Mutating a nanobody against a GYD domain-containing protein

The target is a GYD domain-containing protein from Gammaproteobacteria.

Target sequence: MAMMFCVGTYSASAMKGFVANPTQDRKEIVKAMSASTGIELIDFQLTRGIFDFVAVVDGSIDQAMAVKIAVGSTGAFDQFHILEAFDITNAATLAQTTLQNYVPPQGK

Starting nanobody, numbered sequentially along the chain: QVQLQESGGGLVQAGGSLRLSCAASGRLADLGALGWYRQAPGKERELVATIYSNGKADYADSVRGRFTIARDNAKNTVYLQMNSLNPEDTAVYYCNAMRLLADLIGADDYWGQGTQVTVSS

Predicted complex (target, then binder):
């Protein structure tokens, strides 16, 4: 189980859906969808800026990928990215070993 | 199409209980969410409780611990058990159903006609 952040942008056709029904409760729709998938929705917000939404979820990366494939196949998104939270300590520790052995292409 | 019919409203003394029922014309198992909203005179309609397809429920803070939502798929009915009622719970209570569209992005909402709940002090 891992915390993940799903972010992305809606397609033009999805934006037409918002215009056609501006009172829709998008958060409740996403909650209902997540209940059918086994991934846990922690929070969902429509946002301004480089992304149109952020969903905070808890589950497996395979579950998040299945959601991405399923909803991506609808044509509702131009972008959909899954950002997995990680513990930098283990990666940084491994990086120390890599630096010790690394020879840059230009030499040392 | 889903049609919803509420029943069980009425007049009750403060501290009392009521059980609202909402009968659906379609299969409840095909719906993404079922819920209860309420609207007091002069106020906006507010969410009271929702039950999702996985059986989990969510409640407004004002009713958590006092109200229980449940569904019976065999009877195509969703219930709202309301305990420890107070005059602030006086409102028209509406049943709501949400059907996710096949694209998993859109949804249709269906509403009942409402049932009056009045809690006297």
């Amino acid at each position: 189980m891992a915390m993940m952040f799903c972010v992305g942008t809606y397609s033009a056709s999805a934006m037409k859906g918002f215009v056609a029904n501006p009172t829709q409760d998008r958060k409740e729709i996403v909650k209902a969808m997540s209940a059918s998938t086994g991934i846990e929705l922690i929070d969902f917000q429509l946002t301004r800026g480089i992304f149109d939404f952020v969903a905070v979820v808890d589950g497996s990366i395979d579950q998040a990928m299945a959601v991405k494939i399923a909803v991506g196949s609808t044509g509702a998104f131009d972008q959909f990215h899954i950002l997995e939270a990680f513990d930098i300590t283990n990666a940084a520790t491994l990086a120390q070993t890599t630096l010790q052995n690394y020879v840059p292409p230009q030499g040392k | 199409q889903v049609q919803l019919q509420e029943s069980g409203g009425g007049l009750v003394q403060a501290g009392g209980s009521l059980r609202l029922s909402c009968a659906a014309s379609g299969r409840l198992a095909d719906l993404g969410a079922l819920g209860w909203y309420r609207q007091a005179p002069g106020k906006e309609r507010e969410l009271v409780a929702t039950i999702y397809s996985n059986g989990k429920a969510d409640y407004a803070d004002s009713v958590r611990g006092r109200f229980t939502i449940a569904r019976d798929n065999a009877k195509n009915t969703v219930y709202l058990q309301m305990n420890s009622l107070n005059p602030e719970d006086t409102a028209v209570y509406y049943c709501n159903a949400m059907r996710l569209l096949a694209d998993l992005i859109g949804a249709d909402d269906y509403w009942g006609q409402g049932t009056q709940v009045t809690v006297s002090s």

Every structure and binding outcome described here is a computed prediction rather than a measurement.

What's the binding verdict on changing the binder's Asp58 to Ser and Leu100 to Lys? Result: unfavorable, with weaker predicted binding. In the starting design, Asp58 in CDR2 forms a salt bridge with target Lys31, and Leu100 in CDR3 rests against target Ala32 and Met33. The variant has no reliable docked structure. Either losing the charge pair or putting a charge on a nonpolar patch could be responsible.

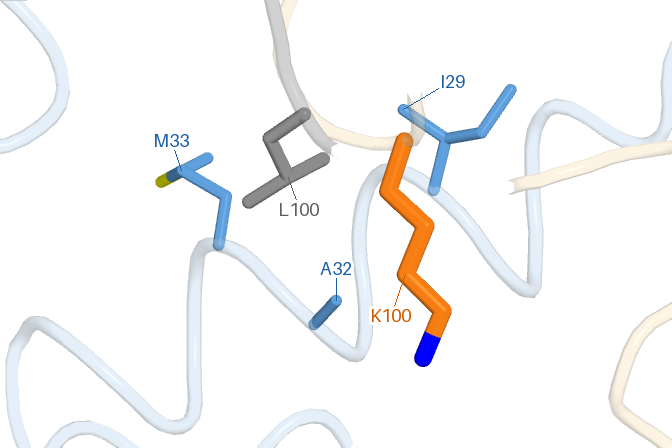
Leu100 to Lys beside target Ile29, Ala32 and Met33, with the old side chain gray, the new one orange and target residues blue. In every panel, a dashed line is a polar contact in that particular model; the text counts only contacts that most of the models share.

How does binding shift, if at all, with Asp109 to Phe? Result: it stays about level in the prediction. This CDR3 aspartate has no consistent partner, whereas the phenylalanine reaches target Ile29, and binder Met98 adds contact with target Ala32. The extra packing brings no clear benefit, so the starting design remains the running best.

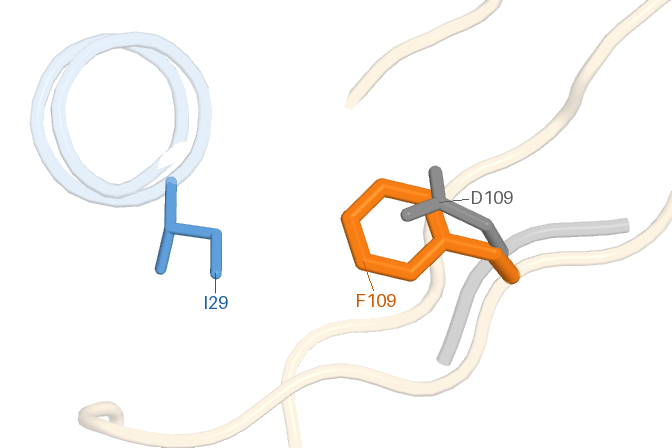
Asp109 to Phe, with target Ile29.

Is Leu100 to Phe deleterious to binding? Result: yes, it is predicted to be. Leucine lies against target Ala32 and Met33, but with phenylalanine the nanobody cannot be placed with confidence. Both side chains are hydrophobic, so size or shape probably matters here.

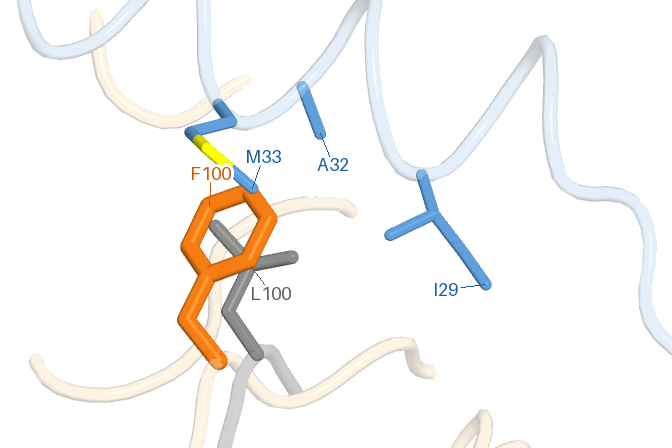
Leu100 to Phe, with target Ile29, Ala32 and Met33.

How would Gly32 to Tyr change the interaction? Result: it is expected to weaken it. This CDR1 glycine only grazes target Ala32, and the tyrosine variant yields no dependable pose. There may be too little room for a ring.

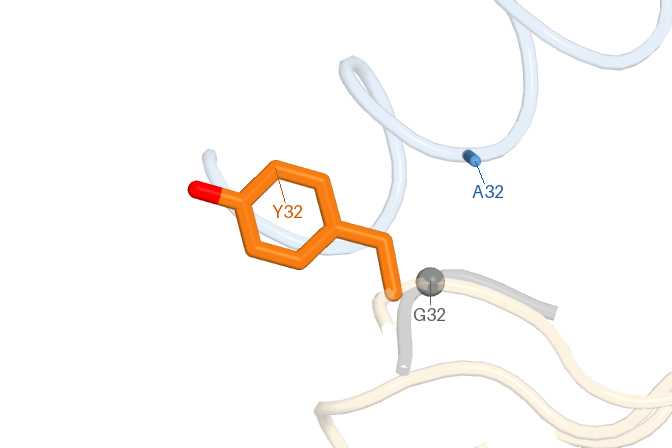
Binder Gly32 to Tyr, with target Ala32.

What is the predicted consequence of Thr50 to Asn with Tyr52 to Arg? Result: decline. In CDR2, Thr50 merely brushes target Glu28, while Tyr52 hydrogen-bonds to target Glu28 and Lys31 and lies against Lys31, Ala32 and Ala35. The variant's placement is uncertain. Losing the tyrosine is a plausible cause, though this step cannot separate the mutations.

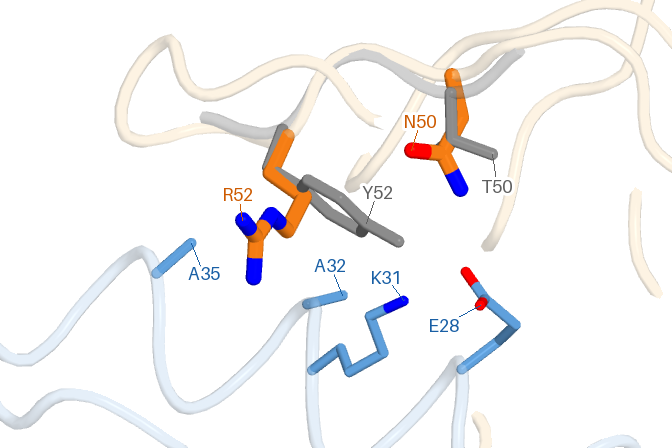
Tyr52 to Arg and Thr50 to Asn, laid onto the earlier pose, with target Glu28, Lys31, Ala32 and Ala35.

What's the verdict on Tyr52 to Asn alone? Result: unfavorable, as modelled binding weakens. Again no trustworthy complex emerges. Asparagine can form hydrogen bonds, but it probably lacks the reach to meet target Glu28 and the broad face to cover the neighboring helix surface.

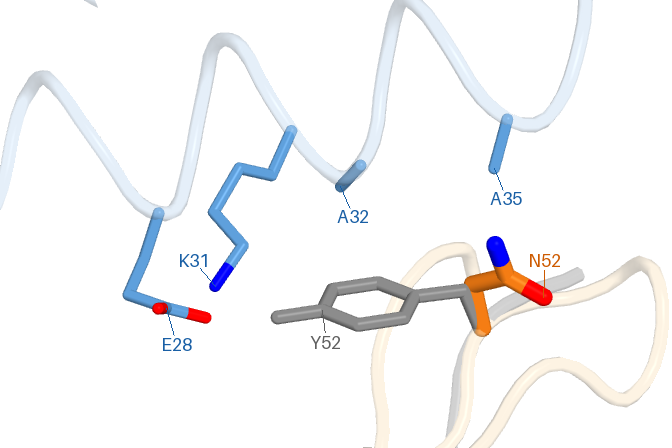
Tyr52 to Asn, laid onto the earlier pose, with target Glu28, Lys31, Ala32 and Ala35.

Which way, if any, does binding move with Gly106 to Asn plus Asp109 to Phe? Result: predicted binding shifts upward. In CDR3, Gly106 hardly meets target Arg26, whereas Asn106 settles against target Gly17. Phe109 replaces the unpartnered aspartate and covers target Gln24 and Ile29. Other contacts rearrange: binder Leu104 gains target Thr74, binder Ile105 trades target Val71 for Tyr10, and binder Tyr52 loses its hydrogen bond to target Lys31. Since Phe109 alone was neutral, the gain seems to need Asn106, by itself or in partnership. Both mutations enter the running best.

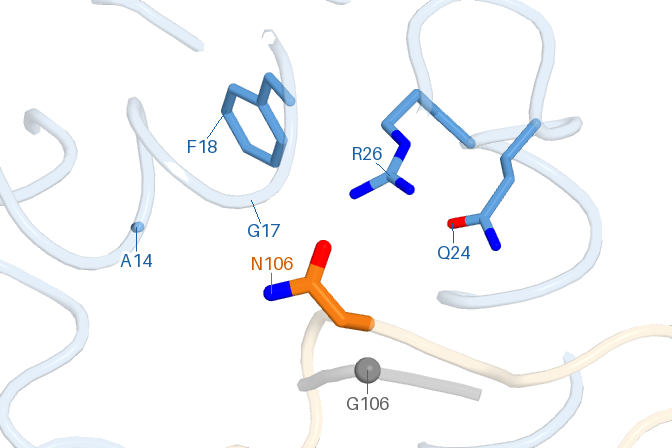
Gly106 to Asn, with target Ala14, Gly17, Phe18, Gln24 and Arg26.

Is Ala33 to Ser deleterious? Result: no, it is predicted to be neutral. The CDR1 alanine only skims target Ala32, and serine finds no lasting partner. Binder Met98 loses contact with target Glu28 at little apparent cost. The mutation is not kept.

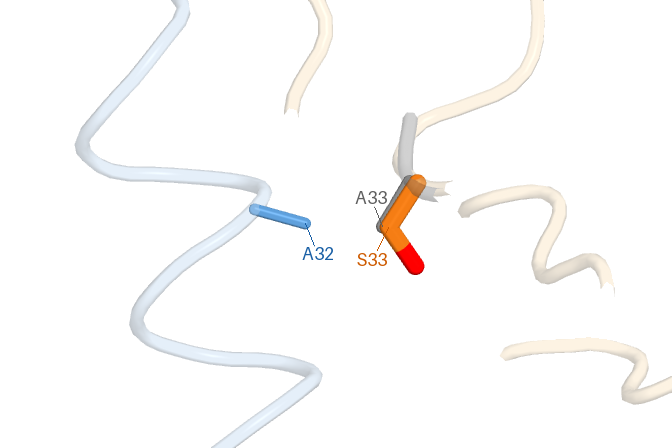
Binder Ala33 to Ser, with target Ala32.

What would Gly32 to Ala do to the interaction? Result: it is computed to strengthen it. Like glycine, the alanine only grazes target Ala32, so direct contact does not explain the gain. Elsewhere, binder Asn54 gains a hydrogen bond to the backbone of target Ala35, while binder Leu100 leaves target Ala32. A methyl group may steady CDR1 without demanding the space that tyrosine does. This mutation joins the running best.

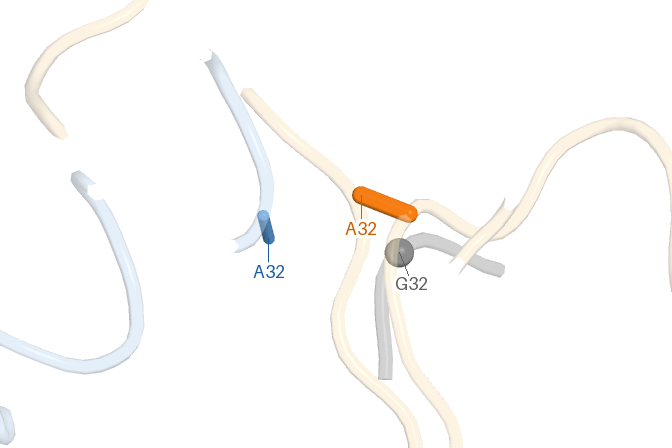
Binder Gly32 to Ala, with target Ala32.

What is the predicted effect of Thr50 to His with Asn54 to Leu? Result: none. Histidine turns threonine's light touch on target Glu28 into a hydrogen bond and packing. Leucine, also in CDR2, gives up asparagine's bond to the target Ala35 backbone and contacts target Ser36 instead. Binder Asp58 ends up near the like-charged Glu28. Gains and losses may cancel, and the running best is unchanged.

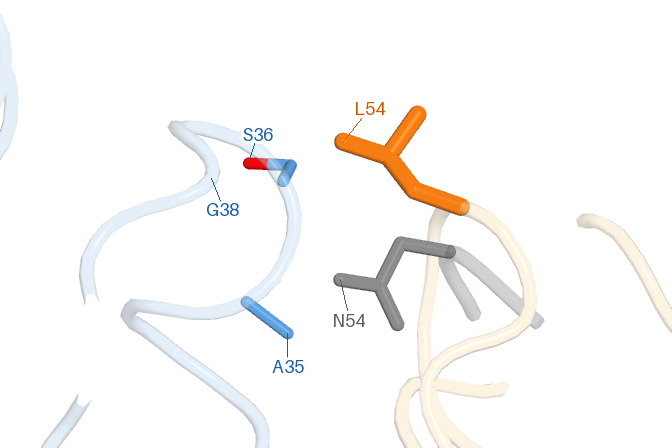
Asn54 to Leu, with target Ala35, Ser36 and Gly38.

What's the binding verdict on Ile105 to Val? Result: favorable, with stronger predicted binding. This CDR3 isoleucine sits among target Tyr10, Ala14, Phe18, Ala76 and Phe77, and its backbone hydrogen-bonds to target Arg26. Valine loses Ala14 and that bond but keeps the rest. The contacts alone do not explain the gain; perhaps the smaller branched side chain fits this aromatic pocket more comfortably. Val105 is carried forward.

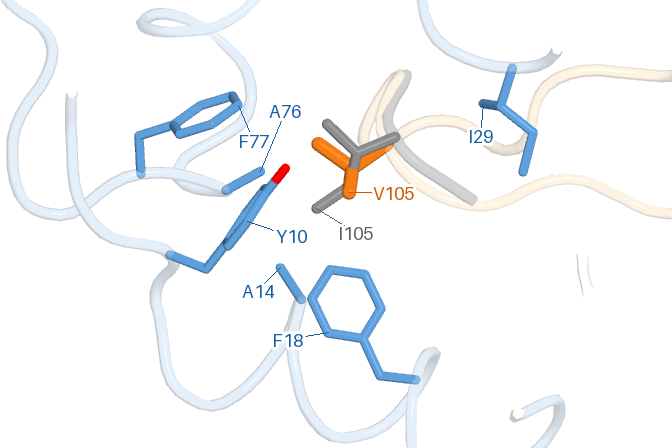
Ile105 to Val, with target Tyr10, Ala14, Phe18, Ile29, Ala76 and Phe77.

How does binding shift, if at all, with Thr50 to Leu and Leu104 to Ser? Result: predicted binding drops sharply. Leu104 in CDR3 covers target Ala70, Val71 and Thr74, whereas serine makes only glancing contacts. Leu50 presses on target Glu28, which threonine only brushed, and binder Asp58 again approaches that negative charge. Lost hydrophobic packing and a less welcoming environment for the glutamate could both contribute.

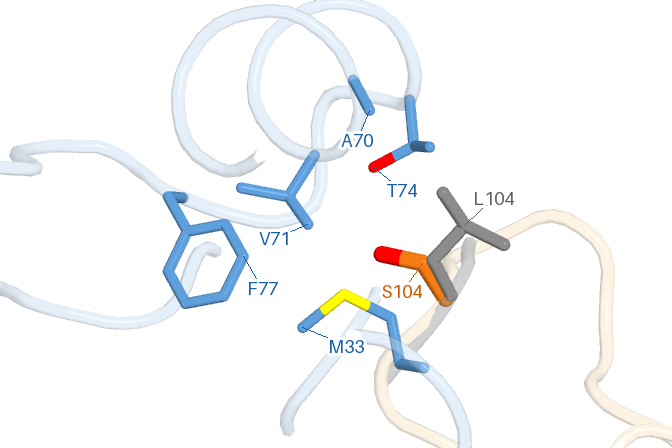
Leu104 to Ser, with target Met33, Ala70, Val71, Thr74 and Phe77.

Is Leu100 to Tyr deleterious? Result: yes, according to the prediction. Leucine now contacts just target Met33. Tyrosine spreads over target Ile29, Ala32 and Met33 and hydrogen-bonds to the backbone of Ile29 and Met33. However, binder Met98 loses target Ala32, and binder Leu104 loses target Ala70 while gaining Met33. Taken with the phenylalanine step, this suggests that a ring here disturbs the fit of CDR3, even when it adds contacts.

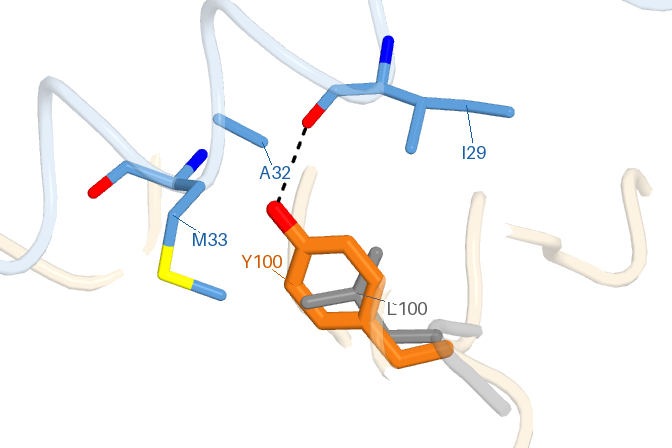
Leu100 to Tyr, with target Ile29, Ala32 and Met33.

How would Tyr52 to Asp with Ala107 to Glu change the interaction? Result: it is expected to weaken it greatly. Tyr52 hydrogen-bonds to target Glu28, while Ala107 in CDR3 touches target Ile29 and bonds through its backbone to target Gln24. No convincing pose remains. Aspartate may repel Glu28, and glutamate may suit nonpolar Ile29 poorly, but neither mutation is tested alone.

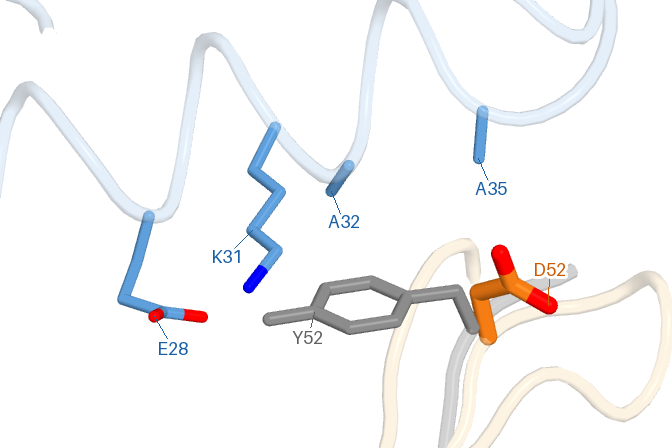
Tyr52 to Asp, laid onto the earlier pose, with target Glu28, Lys31, Ala32 and Ala35.

What is the predicted consequence of Asp58 to Tyr with Val105 to Met? Result: decline, and a steep one. Tyr58 scarcely reaches target Lys31, so the salt bridge is gone. Met105 keeps target Tyr10, Ala76 and Phe77 and regains the backbone bond to Arg26, but loses Phe18. Binder Asn106 lets go of target Ala14 and Gly17, and binder Asn54 loses its bond to target Ala35. Both the missing charge pair and a longer side chain in the pocket are plausible causes.

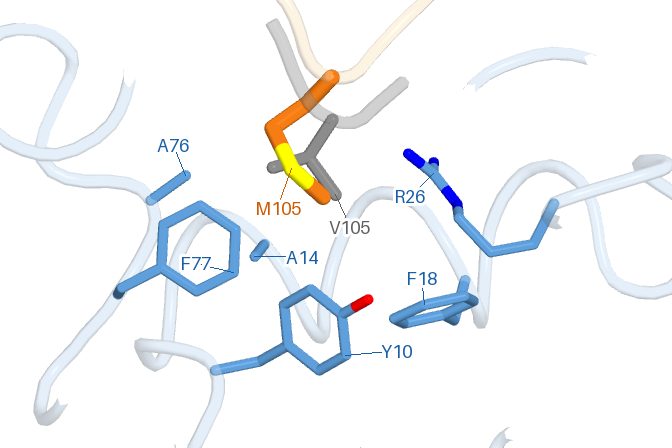
Val105 to Met, with target Tyr10, Ala14, Phe18, Arg26, Ala76 and Phe77.

What's the verdict on Asp58 to Ser with Ala107 to Ile? Result: unfavorable, with much weaker predicted binding. The variant has no credible docked arrangement. Serine cannot supply aspartate's charge to target Lys31, and isoleucine may crowd the spot where alanine meets target Gln24 and Ile29. Their separate effects are unknown.

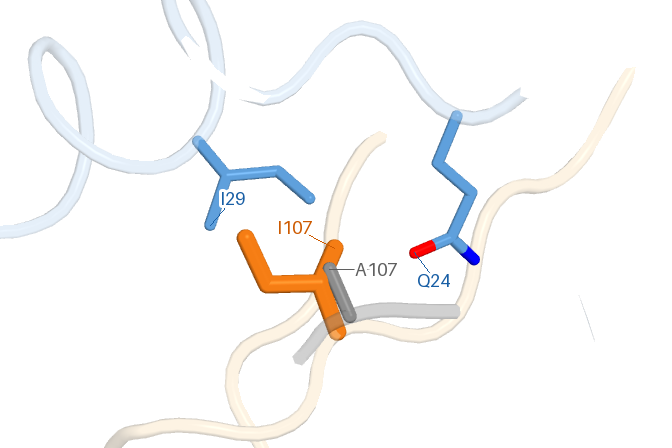
Ala107 to Ile, laid onto the earlier pose, with target Gln24 and Ile29.

Does binding shift with Tyr52 to Ile? Result: it shifts far downward in the prediction. Isoleucine keeps contact with target Ala32 and Ala35 but loses the packing on Lys31 and the hydrogen bond to Glu28. Together with the asparagine step, this suggests that the position needs both tyrosine's broad ring and its polar tip.

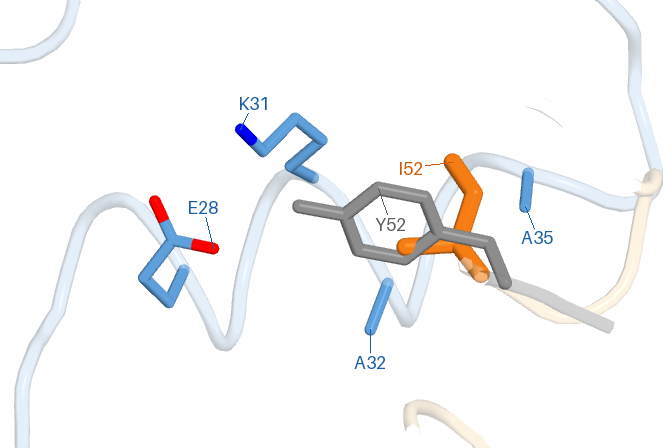
Tyr52 to Ile, with target Glu28, Lys31, Ala32 and Ala35.

The best design overall carries Gly32 to Ala, Ile105 to Val, Gly106 to Asn and Asp109 to Phe. It is predicted to bind far better than the starting nanobody, with a confidently modelled interface.

Final sequence: QVQLQESGGGLVQAGGSLRLSCAASGRLADLAALGWYRQAPGKERELVATIYSNGKADYADSVRGRFTIARDNAKNTVYLQMNSLNPEDTAVYYCNAMRLLADLVNADFYWGQGTQVTVSS

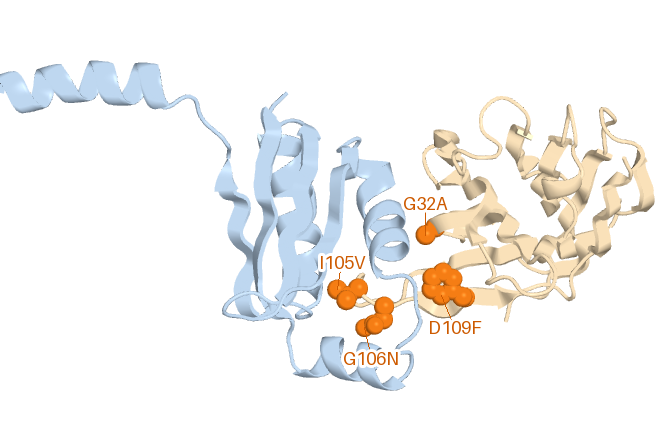
The final complex, with the target pale blue, the binder pale orange and the side chains that differ from the start as orange spheres.

What, then, does this target want from a binder? Along the target helix that includes Glu28 and Ala35, the predictions favor binder Tyr52, supported by Asp58 opposite target Lys31. Every variant lacking Asp58 fares worse, although each carries a second mutation. Binder Met98 and Leu100 provide nonpolar cover on the same helix, and a small alanine suits binder position 32.

In the rest of CDR3, the predictions favor hydrophobic Leu104 against target Ala70, Val71 and Thr74, and compact Val105 among target Tyr10, Phe18, Ala76 and Phe77. They also favor polar Asn106, which in the final model hydrogen-bonds to target Arg26 and the Ala14 backbone, paired with Phe109 over target Gln24 and Ile29. Ala107 appears best left small, though it too is only changed in pairs. The predictions disfavor replacing Tyr52, putting rings at binder positions 32 or 100, and assuming that more contacts mean a better fit.